Engineer: An arginine sits next to the C-terminus of our target, a PEBP family protein from Candidatus Berkelbacteria, and the starting nanobody hydrogen-bonds to it.

Target: MKLVSSDFQNNGELPAKFTCDGEGIWPNLQWSEFPAETKSFTFYLYDPDAPSGNFIHWFLINIPKEIVEIKSDEKPTCDELSNSSGKVGWYPPCPPSGKHRYVFEIFALSVEKLNISEIKNKTDLSSYILDSAQIIGLYQRK

Starting binder: QVQLVESGGGLVQAGGSLRLSCAASGSISDFIMMGWYRQAPGKQRELVAAIFSFGATDYADSVKGRFTLSRDNAKNTVYLQMNSLKPEDTAVYYCNVALKGSYWGQGTQVTVSS

Modelled complex:
């Protein structure tokens, strides 16, 4: 499985437009080379370098198997779960200090639909995961 | 548009206290992060204290236990209480609000004499 962006390179700089220092929108993400058995996708953005550890910025489930792209600033067909702020949706990268890793991760799942009330984090998905891929953007506030 | 005005800086002896204020002109209710940064002569700007919209805080190690960030939503104002001040705290202090774009004050000078 592969995950790429037209907006940044893996382990490259995440442009400020995708952060609290810019427009605060999400970047383009495209995935491919997933198992034929795939029935849905789950998407996850997290910051392992956050002061609280593993801060979840964006958590999407039930992405239809036909969807292979998240377009920048366009909400995909999916169910959005709570981020670590306690609100549903996208929480822009906003590292208070230092250069943080922003890990964008896609999971190919063996099930078509997850029960929203039963899923709190990516560990709850482990039995359904067929394949995964990630891309990492690096950002430091200037 | 948000404009930020800092106040409360000045000259103080080591061991003293100051309270910085940052008043916002405009709505900051949808902020992502707000706080204080400082820049000493010849150094890069560094974090002092930040608060996120969900209530978590982050302090520079050099100020933990001495500085406290707080906010007054009714006055649209964020504060930095600085206690047990040291000469190395001497810097220009900048207020920052991140709100789909970053807003900075003009800065207030804090000078701590030995």
């Amino acid at each position: 499985m592969k995950l790429v962006s037209s907006d940044f390179q893996n382990n490259g700089e995440l442009p400020a437009k995708f952060t609290c220092d810019g427009e605060g929108i999400w970047p383009n993400l495209q995935w491919s080379e997933f198992p034929a058995e795939t029935k849905s996708f789950t998407f996850y953005l997290y910051d392992p370098d956050a002061p609280s550890g593993n801060f979840i910025h964006w958590f999407l489930i039930n992405i239809p198997k036909e969807i292979v792209e998240i377009k920048s600033d366009e909400k995909p067909t999916c169910d959005e779960l709570s981020n670590s702020s306690g609100k549903v949706g996208w929480y822009p990268p906003c590292p208070p200090s230092g250069k943080h890793r922003y890990v964008f991760e896609i999971f190919a799942l063996s099930v078509e639909k997850l029960n929203i009330s039963e899923i709190k984090n990516k560990t709850d998905l482990s039995s359904y995961i067929l394949d995964s891929a990630q891309i990492i953007g690096l950002y430091q506030r200037k | 548009q948000v404009q930020l005005v800092e106040s409360g800086g000045g000259l103080v002896q080591a061991g003293g206290s100051l309270r910085l204020s940052c008043a916002a002109s405009g709505s900051i209710s949808d902020f992502i992060m707000m706080g204080w940064y400082r820049q000493a002569p010849g150094k890069q700007r560094e974090l002092v204290a930040a608060i996120f919209s969900f209530g978590a805080t982050d302090y520079a190690d050099s100020v933990k236990g001495r500085f406290t960030l707080s906010r007054d939503n009714a006055k649209n104002t964020v504060y930095l209480q600085m206690n047990s001040l040291k000469p190395e705290d001497t810097a220009v202090y900048y207020c920052n609000v991140a709100l789909k774009g970053s807003y900075w004050g003009q800065g207030t000078q804090v000078t701590v004499s030995s």

Analyst: That is target R141, numbering each chain sequentially rather than by an antibody scheme. All structures here are computed, and every outcome comes from comparing predicted interfaces, not from measurement.

Engineer: Would binder mutations S53I in CDR2 and A98M in CDR3 tighten or loosen the grip?

Analyst: Loosen it, by prediction. S53 hydrogen-bonds to target Y91, and A98 rests against target C20. The candidate docks differently, with I53 on target I116 and K120 and M98 on target S52. Neither mutation can be blamed alone.

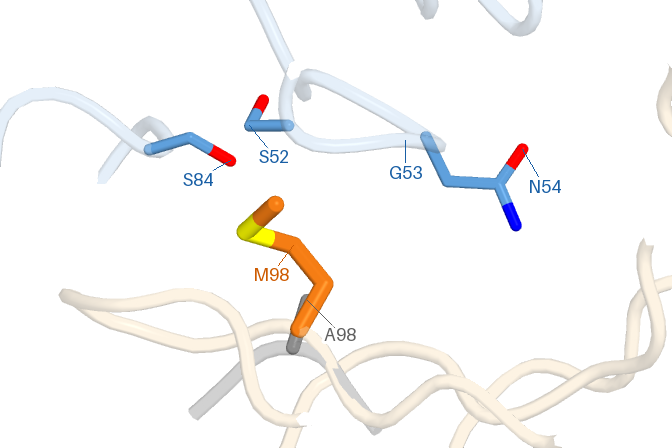
A98M near target S52, G53, N54 and S84, with the old binder overlaid on the new pose (old side chain gray, new orange, target blue). Throughout, dashed lines are the polar contacts of just the one model drawn; the description keeps to bonds found in a majority of the models.

Engineer: What is the expected outcome of D58Y in CDR2?

Analyst: Likely much impaired relative to the start. D58 lies against target P51 and P96. With tyrosine, the binder has no reliable placement, so contacts cannot explain the loss.

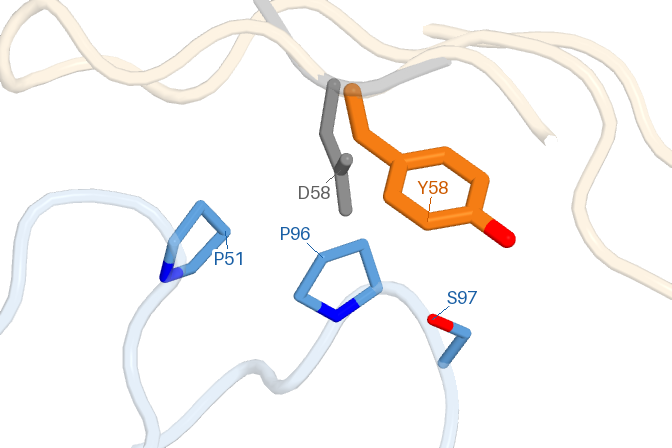
D58Y overlaid on the earlier pose, near target P51, P96 and S97.

Engineer: Is the binder improved by F54L in CDR2 with N96D in CDR3?

Analyst: It appears not; predicted binding worsens sharply. D96 turns a hydrogen bond with target R141 into a salt bridge. But where F54 meets target F55, S85 and Y91, leucine reaches only S85 and G86. Binder S53 also loses target Y91, and S102 stops packing against target D21. Lost aromatic packing may outweigh the charge pair.

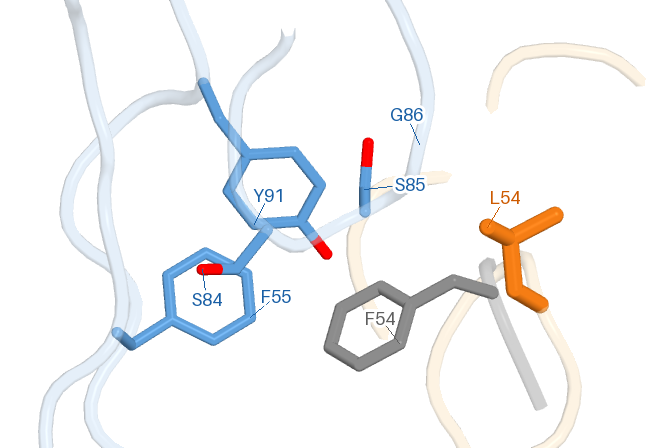
F54L near target F55, S85, G86 and Y91.

Engineer: Is the K100H candidate, changed in CDR3, a stronger binder?

Analyst: Yes, it is predicted stronger and becomes the current lead. Lysine leans on target E23, whereas histidine hydrogen-bonds to that residue's backbone. A shorter, stiffer side chain may anchor the loop more precisely.

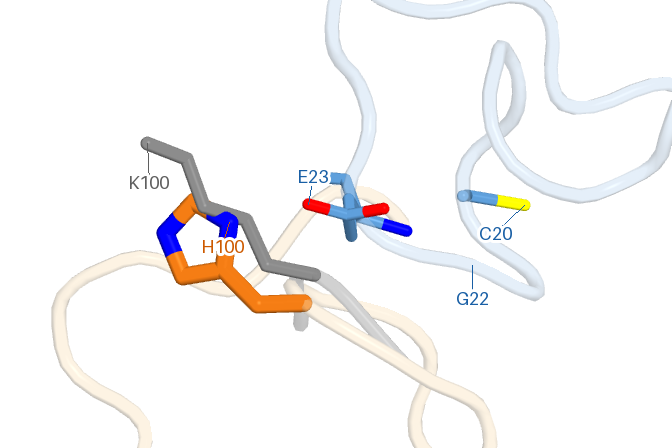
K100H near target C20, G22 and E23.

Engineer: So if I introduce F54P, does binding go down?

Analyst: Yes, it is expected to drop steeply. Proline keeps target S85 but gives up F55 and Y91, suggesting those rings favor an aromatic partner. Binder M33 and D58 also leave target P96, and S53 loses its hydrogen bond.

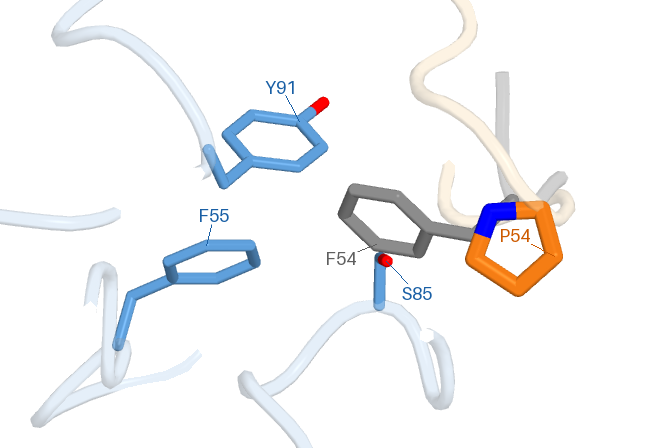
F54P near target F55, S85 and Y91.

Engineer: Would I32P in CDR1 with F54W tighten or loosen the grip?

Analyst: Loosen it greatly, in the model, with no dependable pose. I32 nestles against target C20, Y91, P92 and C94, and its backbone hydrogen-bonds to Y91. Proline might distort that backbone, or tryptophan might crowd its neighbors.

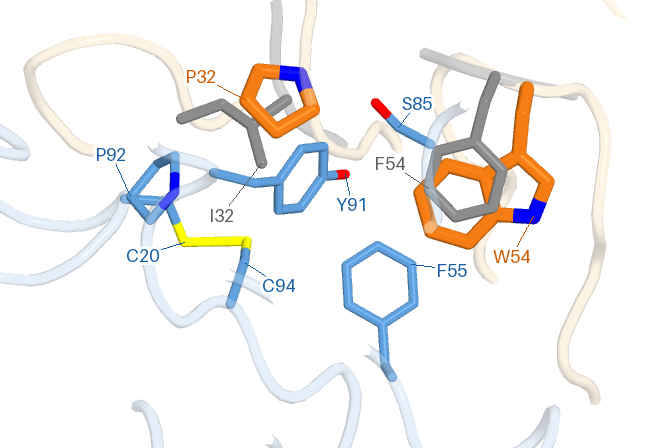
I32P and F54W near target C20, F55, Y91 and P92.

Engineer: How should D58Y with H100G compare with the current lead?

Analyst: Predicted binding is much impaired. Glycine removes the side chain that bonds to target E23, but the pose is uncertain, and D58Y could account for the loss by itself.

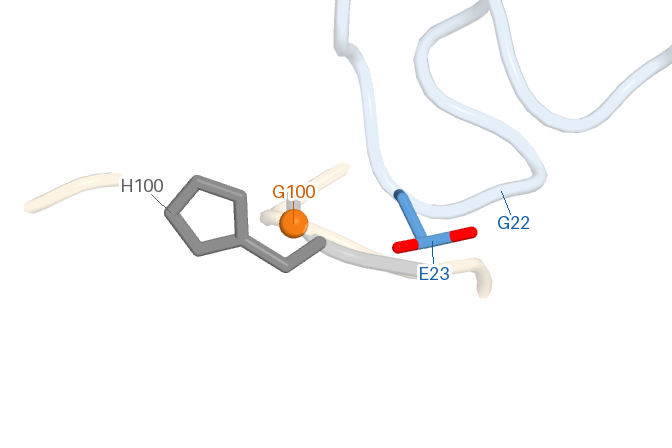
H100G overlaid on the earlier pose, near target G22 and E23.

Engineer: Is the current lead improved by D58Y alone?

Analyst: It appears not; modelled binding worsens greatly. The binder shifts, and position 58 leaves target P51 and P96 without finding a lasting partner.

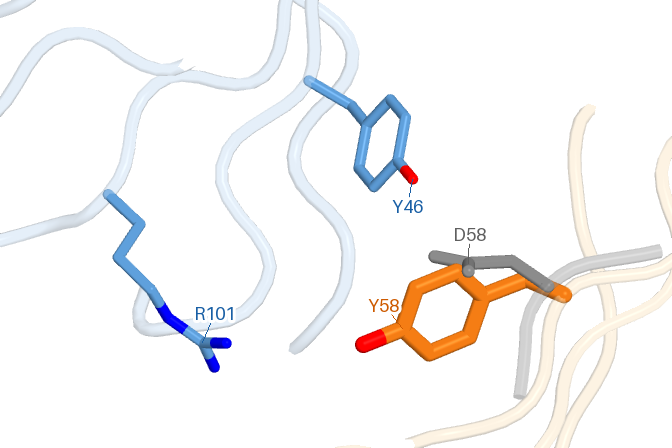
D58Y near target Y46 and R101, with the old binder overlaid on the new pose.

Engineer: Is the M33L candidate, changed in CDR1, stronger?

Analyst: No, it is predicted to be far weaker. M33 covers target C94 and P96, while L33 meets target L125 and Y128 in a shifted pose. The contacts don't explain why so mild a swap moves the binder.

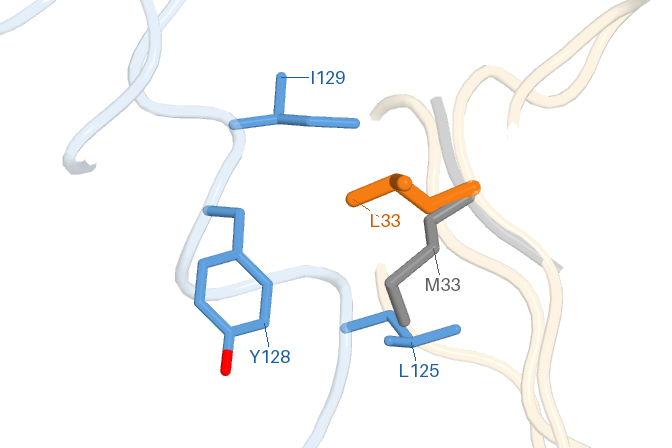
M33L near target L125, Y128 and I129, with the old binder overlaid on the new pose.

Engineer: If I introduce I32Y, plus L99S in CDR3, does binding go down?

Analyst: No, predicted binding goes up, and both join the current lead. Y32 gives up target C94 but keeps C20, Y91, P92 and the backbone bond. Position 99 only grazes target C20 either way. Binder M33 gains target R141, while S53 loses its bond to target Y91. Which mutation helps is unresolved.

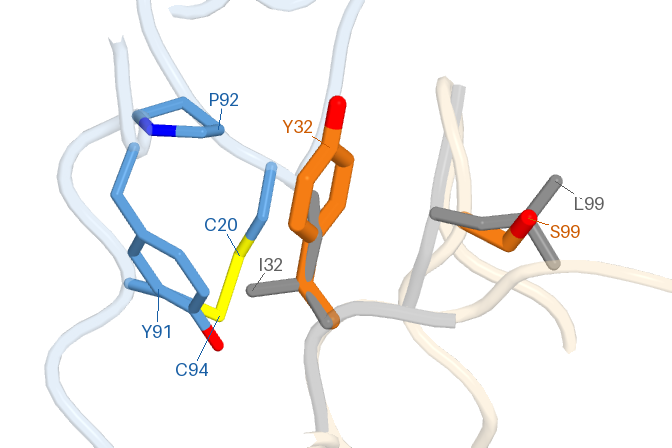
I32Y and L99S near target C20, Y91, P92 and C94.

Engineer: Would F54Y tighten or loosen the grip?

Analyst: Neither, by prediction, so F54 stays. Tyrosine meets the same target F55, S85 and Y91, and binder S53 regains its hydrogen bond. The shared ring seems to be what matters.

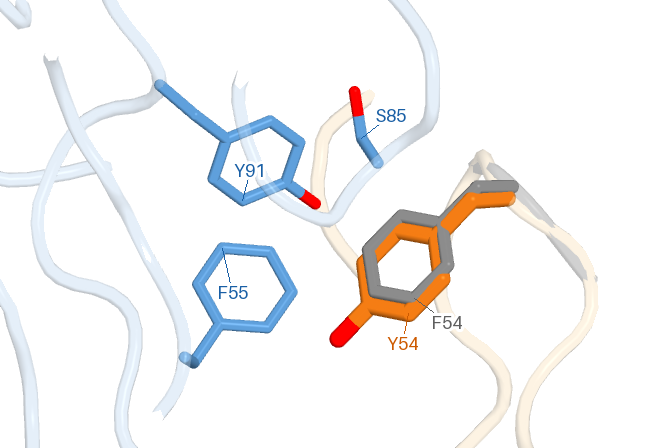
F54Y near target F55, S85 and Y91.

Engineer: What is expected from D58G with S102V in CDR3?

Analyst: Binding is expected to be severely impaired, with no trustworthy pose. Glycine removes the side chain lying on target P51 and P96. S102 touches target D21 and hydrogen-bonds to target R141, and valine lacks its hydroxyl. Either loss could matter.

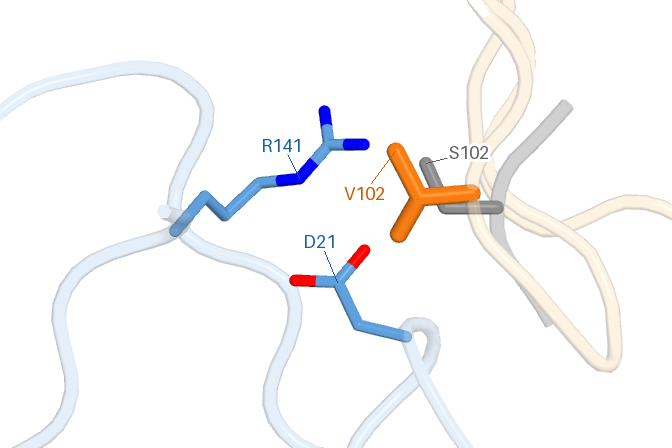
S102V near target D21 and R141.

Engineer: Is the binder improved by F54L with G101L in CDR3?

Analyst: It appears not; computed binding is far worse and the placement uncertain. G101 makes backbone-to-backbone hydrogen bonds with target C20 and G22, a close approach that leucine may obstruct. The ring at binder position 54 is also gone.

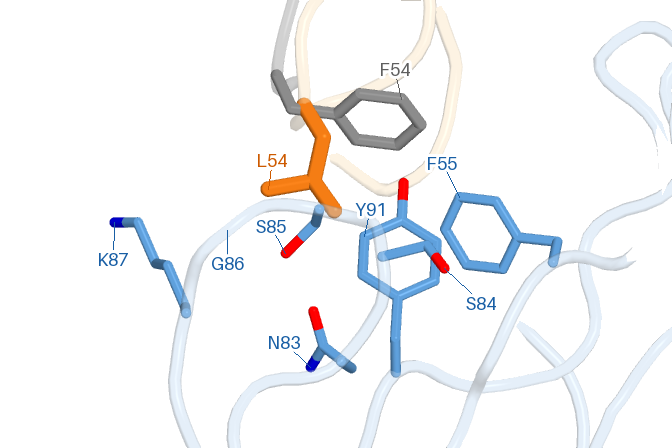
F54L overlaid on the earlier pose, near target F55, S85 and Y91.

Engineer: Is the candidate with M33E, plus A50M in CDR2, stronger?

Analyst: No, it is predicted to be much weaker. E33 keeps target C94 and forms a salt bridge with R141 but loses P96. M50 presses on that proline, which alanine hardly reaches. Burying a charge or adding bulk may cost more than these contacts repay.

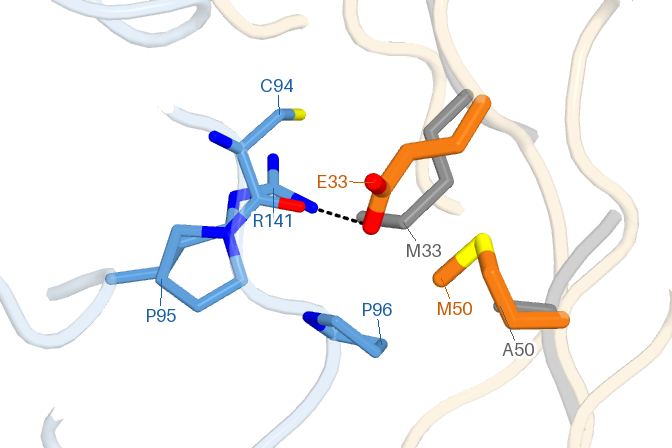
M33E and A50M near target C94, P96 and R141.

Engineer: So if I introduce M33L with S53D, does binding go down?

Analyst: No, it rises in the prediction, and both enter the current lead. S53 only brushes target Y91, whereas D53 packs against it, hydrogen-bonds to it and forms a salt bridge with target K87. L33 holds target C94 and P96 but loses R141. Aspartate plausibly drives the gain, though M33L's poor result alone comes from an earlier lead.

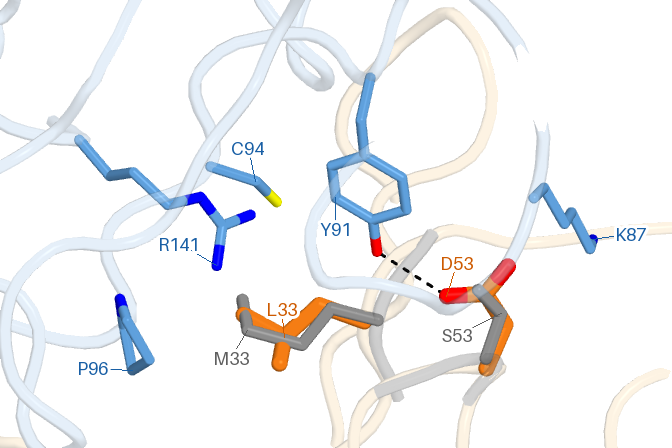
M33L and S53D near target K87, Y91, C94 and P96.

Engineer: Would D58Y with H100F tighten or loosen the grip?

Analyst: Loosen it, as modelled. Y58 keeps target P96, adds P51 and hydrogen-bonds to S97, while binder L33 gains target R141. But F100 merely skims target C20, G22 and E23, losing H100's hydrogen bonds to that backbone, which may outweigh the gains.

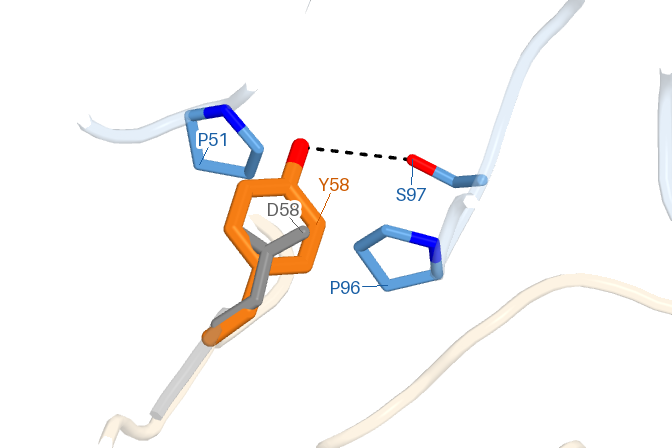
D58Y near target P51, P96 and S97.

Engineer: How should L33F with D53Y compare with the current lead?

Analyst: Predicted binding is heavily impaired. F33 adds target R141 to its contacts, but binder D58 leaves target P96. Y53 touches target S85 and hydrogen-bonds to K87, giving up the salt bridge and Y91. Extra bulk seems a poor substitute for that pairing, though neither mutation is isolated.

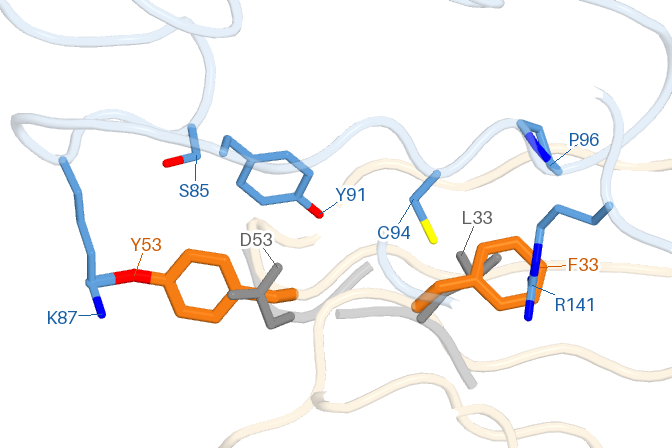
L33F and D53Y near target K87, Y91, P96 and R141.

Engineer: Is the binder improved by Y32F with S102H?

Analyst: It appears not; predicted binding worsens sharply. F32 retains tyrosine's contacts, and H102 keeps target D21 and R141 while adding a bond to target K142's backbone. The contacts don't explain this loss.

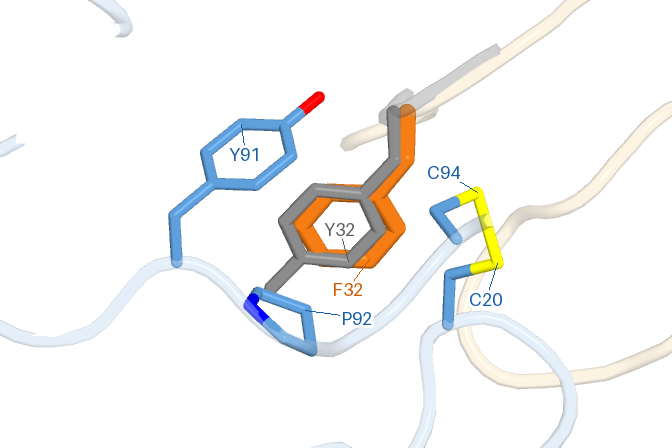
Y32F near target C20, Y91, P92 and C94.

Engineer: Which design is best overall?

Analyst: The one carrying I32Y, M33L, S53D, L99S and K100H. It has a confidently modelled interface and is predicted to bind far better than the start.

Final binder: QVQLVESGGGLVQAGGSLRLSCAASGSISDFYLMGWYRQAPGKQRELVAAIFDFGATDYADSVKGRFTLSRDNAKNTVYLQMNSLKPEDTAVYYCNVASHGSYWGQGTQVTVSS

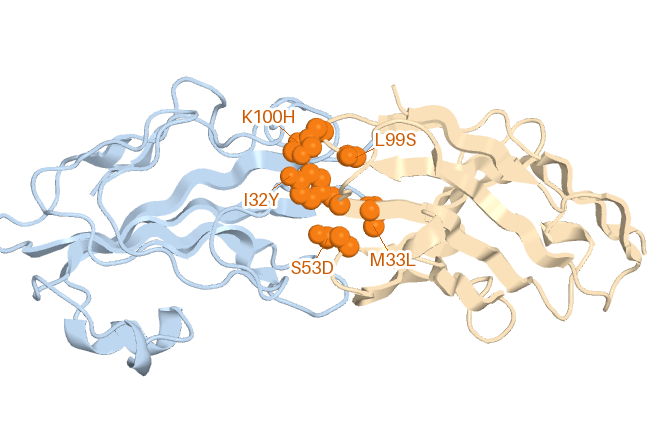
The final complex, target pale blue and binder pale orange, with mutated side chains as orange spheres.

Engineer: What does this target want from a binder?

Analyst: The predictions favor surrounding target Y91 with tyrosine at binder position 32, phenylalanine or tyrosine at 54, and aspartate at 53, which also pairs with target K87. Target P96 takes mostly nonpolar cover from binder L33, L47 and F52, with D58 alongside. Target R141 takes neutral hydrogen-bond partners, binder Y37, N96 and S102. The target backbone from C20 to E23 pairs with binder H100 and the small G101.

They disfavor leucine or proline at binder position 54, tyrosine at 58, and the combinations that replace H100, G101 or S102. New contacts alone are a poor guide: both candidates that add a salt bridge to target R141, each alongside another mutation, are predicted to bind far worse.